# Shaping a nanobody against RuvC

Our target is the bacterial crossover junction endodeoxyribonuclease RuvC: MLTLGIDPGLARIGYGVVSSDGDTVALLDYGCLETHPGTPYPDRLKYIYDSVRRLVRRYKPDAVALESLFFFRNARTVMKVSEARGVIVLAIGTCHVPAFEYTPQQVKQAVSSYGMESKKNVEIAVRQILGVEEHITPDDTADAIAIALCHTFTGAYREAVLAEETDDCSD

Our binder starts as this nanobody: QVQLQESGGGLVQAGGSLRLSCAASGNTSRFYYMGWYRQAPGKEREFVAGIIFNSINYADSVKGRFTISRDNAKNTVYLQMNSLKPEDTAVYYCAAKAMGTNEQYWGQGTQVTVSS

Numbering runs sequentially along each chain, without an antibody scheme. The nanobody initially covers the target's Gly22 to Val25, Gln106 to Met116, Gln128 and Ile129, and Phe153 and Thr154. All structures and binding effects here are computed, so they may be mistaken.

Every swap is in the binder, and each variant is built on and compared with the best design so far, our reference.

## Tyr32 to Asn, Glu103 to Asp

If you swap Tyr32 to Asn and Glu103 to Asp, predicted binding goes down. In CDR1, Tyr32 rests on the target's Phe153 and hydrogen-bonds to its Ala110 backbone. Asn trades both for a bond to the target's Tyr114. Neither acid at 103 makes steady contact, so the missing ring is the likelier cause.

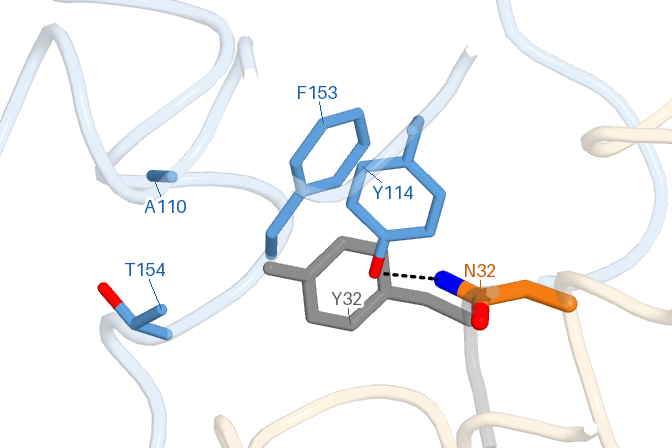
Tyr32 to Asn near the target's Ala110, Tyr114 and Phe153, with old side chains gray, new ones orange and target residues blue. Throughout, dashed lines are the polar contacts of just the one model drawn; some don't hold up in repeat predictions, and the text doesn't count them.

## Tyr33 to Arg, Lys97 to Glu

Against the reference, the Tyr33 to Arg, Lys97 to Glu variant loses on predicted affinity. CDR3's Lys97 donates hydrogen bonds to the target's Gln109 and Ser112 backbone, which a glutamate side chain cannot do. Arg33 takes over those partners, apparently without fully compensating.

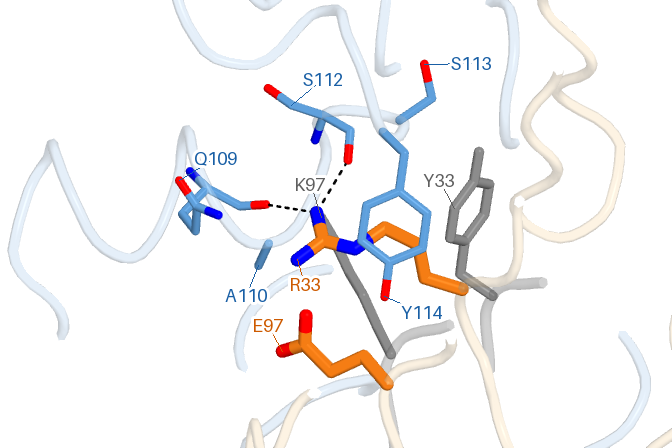
Tyr33 to Arg and Lys97 to Glu beside the target's Gln109, Ser112 and Tyr114.

## Tyr32 to Phe, Ser55 to Arg

The Tyr32 to Phe, Ser55 to Arg variant is expected to roughly keep the reference's affinity. Phe32 loses the hydrogen bond but stays against the target's Phe153, suggesting the ring matters more than the hydroxyl. In CDR2, Arg55 exchanges serine's contacts with the target's Gln128 and Ile129 for Leu130 and Gly131. The reference stands.

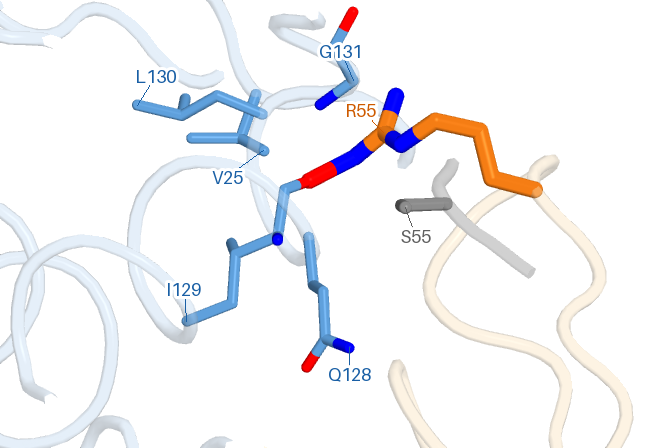
Ser55 to Arg beside the target's Gln128 to Gly131.

## Arg30 to Lys, Asn54 to Thr

With Arg30 to Lys and Asn54 to Thr, the binder is predicted to hold less strongly. Lys30 keeps the salt bridge to the target's Asp23 but drops the bond to its Gly22 backbone, while Thr54 loses touch with its Thr24. We cannot separate the two effects.

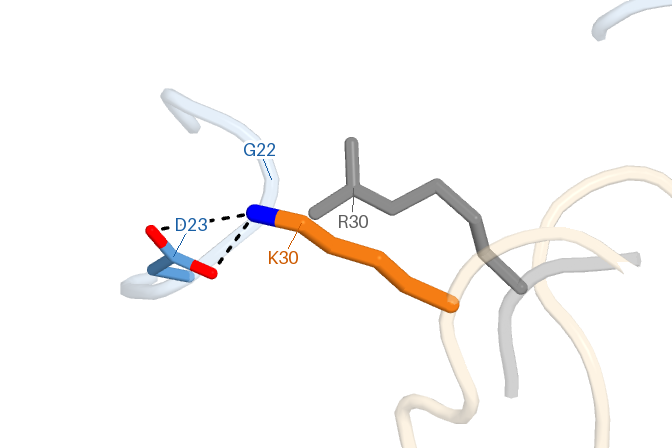
Arg30 to Lys beside the target's Gly22 and Asp23.

## Tyr32 to Arg, Phe53 to Leu, Asn57 to Phe, Gly100 to Asp

If you swap Tyr32 to Arg, Phe53 to Leu, Asn57 to Phe and Gly100 to Asp, predicted binding falls sharply. The original residues at 32, 53 and 100 all contact the target's Phe153, so that patch may be disrupted. The modelled placement is too uncertain to tell.

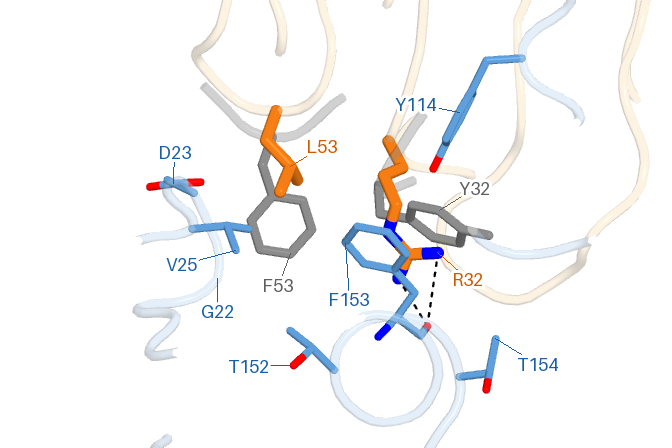
Phe53 to Leu and Tyr32 to Arg near the target's Val25, Tyr114 and Phe153.

## Phe53 to Leu, Asn57 to Glu

Against the reference, the Phe53 to Leu, Asn57 to Glu variant wins on predicted affinity. In CDR2, Leu53 leaves the target's Gly22 to Thr24 and nestles among its hydrophobic Val25, Ile129 and Phe153. Asn57 merely leans on the target's Gln128, whereas Glu forms a salt bridge with its Lys120 and hydrogen-bonds to its Ser113. Either could help, and both carry forward.

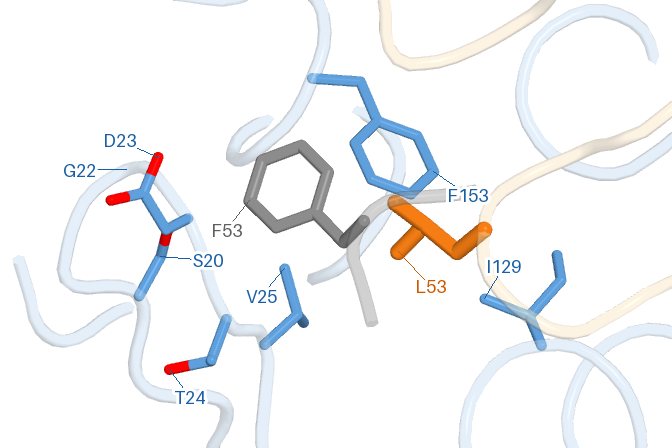
Phe53 to Leu among the target's Val25, Ile129 and Phe153.

## Arg30 to Gly, Thr101 to Tyr

The Arg30 to Gly, Thr101 to Tyr variant is expected to gain affinity. Gly30 gives up the target's Gly22 and Asp23, so that salt bridge appears dispensable. In CDR3, Thr101 only grazes the surface, while the larger Tyr lies against the target's Tyr157, a possible source of the gain. This becomes our reference.

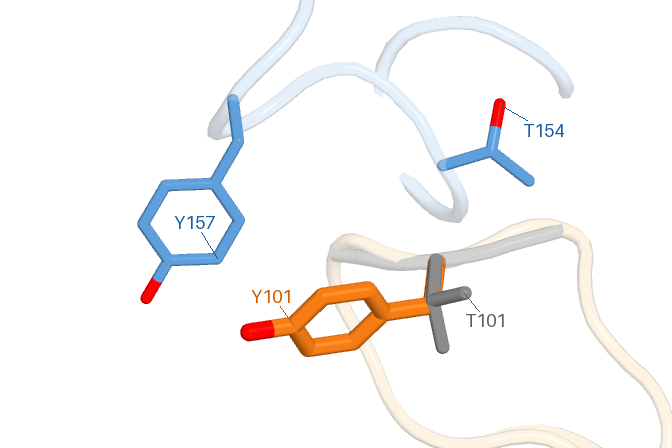
Thr101 to Tyr beside the target's Thr154 and Tyr157.

## Tyr33 to Phe, Asn54 to Arg, Ser55 to Ala, Glu57 to Asp

With Tyr33 to Phe, Asn54 to Arg, Ser55 to Ala and Glu57 to Asp, modelled binding is weaker. Phe33 lacks the hydroxyl that bonds to the target's Ser113. The shorter Asp57 also loses that serine, though it keeps the salt bridge. Arg54 and Ala55 shed hydrogen bonds too, so the blame remains open.

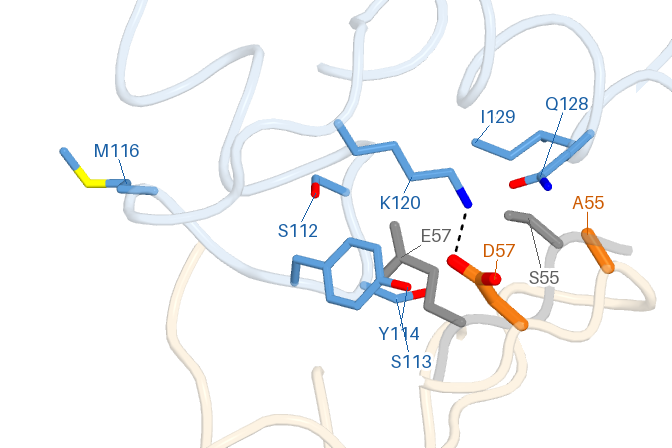
Glu57 to Asp and Ser55 to Ala near the target's Ser113, Lys120 and Gln128.

## Ile52 to Arg, Ser55 to Pro

If you swap Ile52 to Arg and Ser55 to Pro, predicted binding drops steeply. Arg52 gains bonds to the target's backbone from Ala110 to Ser112 but loses isoleucine's contact with its Phe153. Pro55 forfeits bonds to the target's Lys120 and Gln128. A charge in a hydrophobic spot, or a constrained loop, could explain the drop.

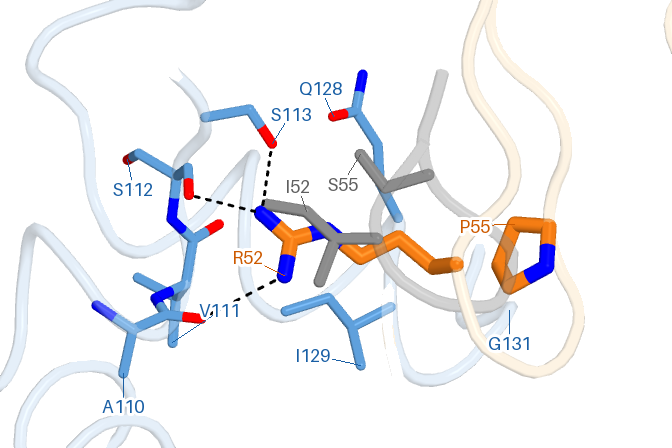
Ile52 to Arg and Ser55 to Pro near the target's Ala110 to Ser113, Gln128 and Ile129.

## Glu57 to Asn, Tyr58 to Asp, Met99 to Phe, Asn102 to Thr

Against the reference, the variant with Glu57 to Asn, Tyr58 to Asp, Met99 to Phe and Asn102 to Thr loses heavily on predicted affinity. Neutral Asn57 gives up the target's Lys120 and Ser113, plausibly the main cost. Asp58 loses only a glancing contact, and positions 99 and 102 keep their partners.

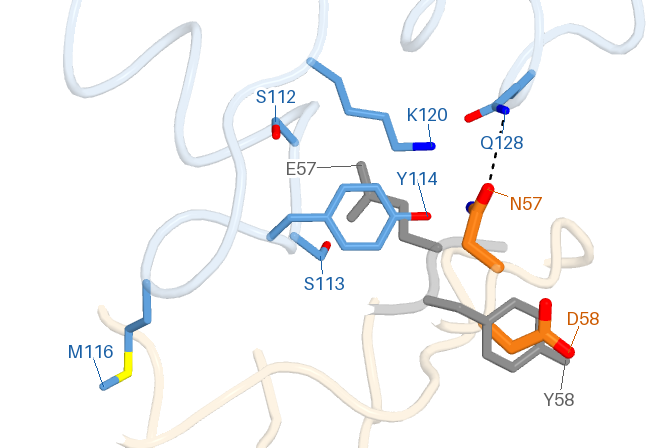
Glu57 to Asn and Tyr58 to Asp near the target's Ser113, Met116 and Lys120.

## Gly50 to Asn, Leu53 to Gly, Tyr58 to Asp, Lys97 to Glu

The variant with Gly50 to Asn, Leu53 to Gly, Tyr58 to Asp and Lys97 to Glu is expected to lose much of its affinity. The swaps remove leucine's hydrophobic bulk and the lysine that bonds to the target's Gln109. Without a reliable placement, these are only possible causes.

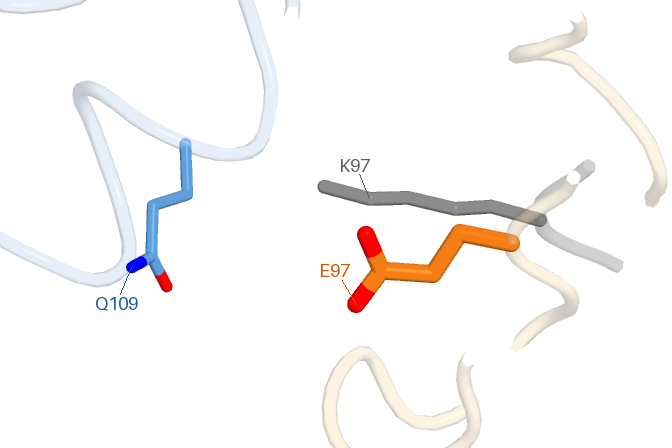
Lys97 to Glu beside the target's Gln109, with the variant overlaid on the reference's pose.

## Asn54 to Arg, Ser55 to Ala, Ala98 to Ile, Asn102 to Gly

With Asn54 to Arg, Ser55 to Ala, Ala98 to Ile and Asn102 to Gly, the binder is predicted to hold more strongly. Arg54 keeps the bond to the target's Ile129 backbone and stretches along it to Gly131. Ala55 stays in contact without serine's bonds. Ile98 and Gly102 hardly touch the target, yet the CDR3 backbone gains bonds to its Phe153 and Ala156, perhaps by resettling. Arg54 and Ala55 also appeared in a losing variant, so context seems to matter. All four carry forward.

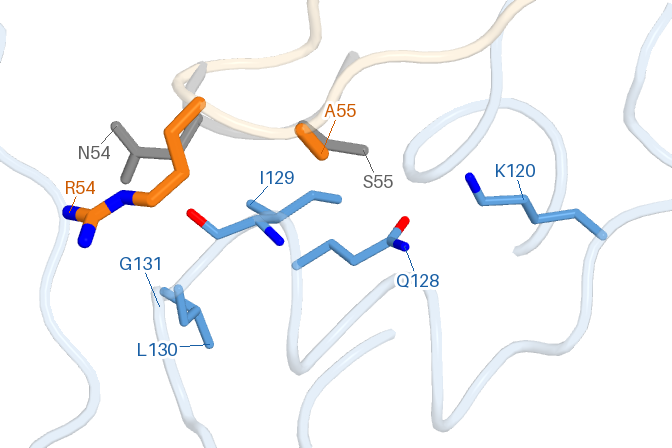
Asn54 to Arg and Ser55 to Ala along the target's Gln128 to Gly131.

## Ile52 to Tyr, Tyr58 to Glu

If you swap Ile52 to Tyr and Tyr58 to Glu, predicted binding falls a long way. Like arginine earlier, Tyr52 bonds to the target's Ser112 backbone but leaves its Phe153, suggesting this spot suits a compact side chain. Glu58 makes no steady contact, though it may share the blame.

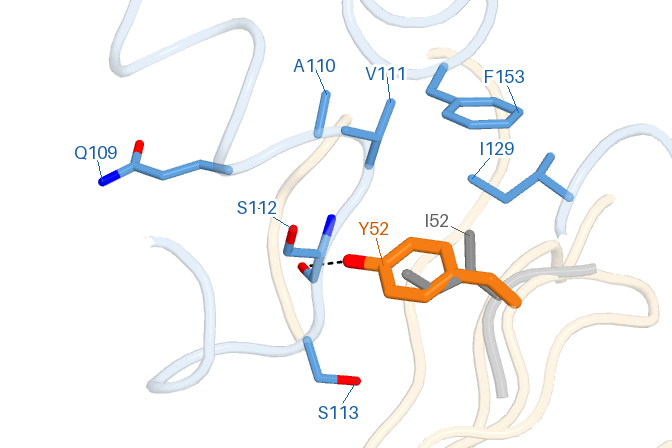
Ile52 to Tyr near the target's Ser112, Ile129 and Phe153.

## Arg54 to His, Lys97 to Asn, Tyr101 to Leu, Gly102 to Ser

Against the reference, the variant with Arg54 to His, Lys97 to Asn, Tyr101 to Leu and Gly102 to Ser loses badly on predicted affinity. The shorter His54 gives up the grip on the target's Ile129 to Gly131, a plausible cost. Leu101 still meets the target's Tyr157 but loses the backbone bond to its Phe153. Positions 97 and 102 have little contact either way.

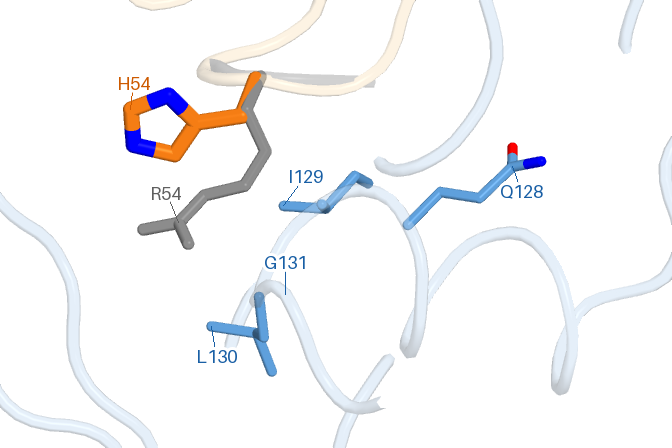
Arg54 to His beside the target's Gln128 to Gly131.

## Ile98 to Val, Tyr101 to Asp

The Ile98 to Val, Tyr101 to Asp variant is expected to keep about the reference's affinity. Position 98 still only brushes the target's Phe153, while Asp101 loses both the backbone bond there and the contact with its Tyr157. The contacts don't explain the tie, which cautions against crediting Tyr101 for the earlier gain. The reference stands.

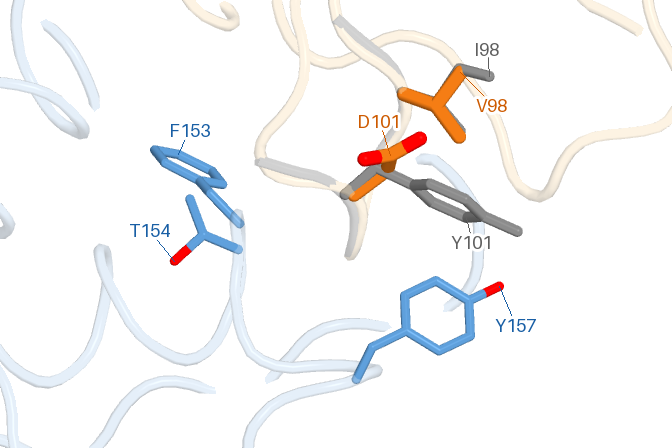
Tyr101 to Asp and Ile98 to Val near the target's Phe153, Thr154 and Tyr157.

## What this target wants

The best design carries Gly30, Leu53, Arg54, Ala55, Glu57, Ile98, Tyr101 and Gly102, and is predicted to bind far better than the start: QVQLQESGGGLVQAGGSLRLSCAASGNTSGFYYMGWYRQAPGKEREFVAGIILRAIEYADSVKGRFTISRDNAKNTVYLQMNSLKPEDTAVYYCAAKIMGYGEQYWGQGTQVTVSS

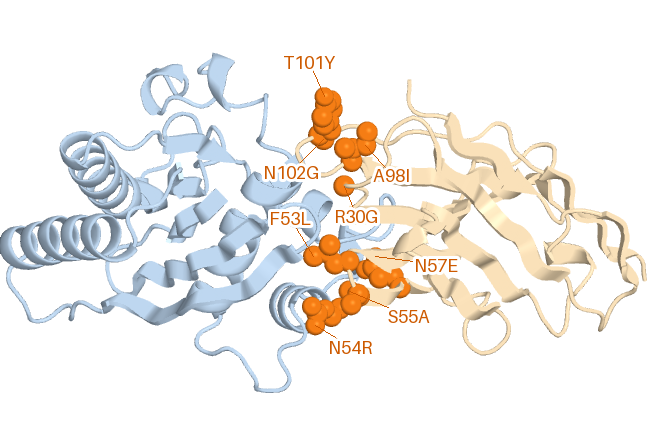
The final complex, with the target pale blue, the binder pale orange and changed side chains as orange spheres.

The predictions favor hydrophobic cover for the target's Phe153: an aromatic ring at binder position 32, compact Ile52 and Leu53, and Met99, with the neighboring CDR3 backbone supplying hydrogen bonds. They favor Glu57, long enough to reach both the target's Lys120 and Ser113, with Tyr33 also bonding to that serine. Arg54 and Ala55 suit the target's Gln128 to Gly131 in this context, while framework Tyr37 and Phe47 cover its Ser113, Tyr114 and Met116. Arg30 and the ring at 101 appear optional.

The predictions disfavor large polar residues at 52, losing the ring at 32, shortening Glu57, acids at 58 and replacing Lys97. Because swaps always come in groups, each preference remains an inference.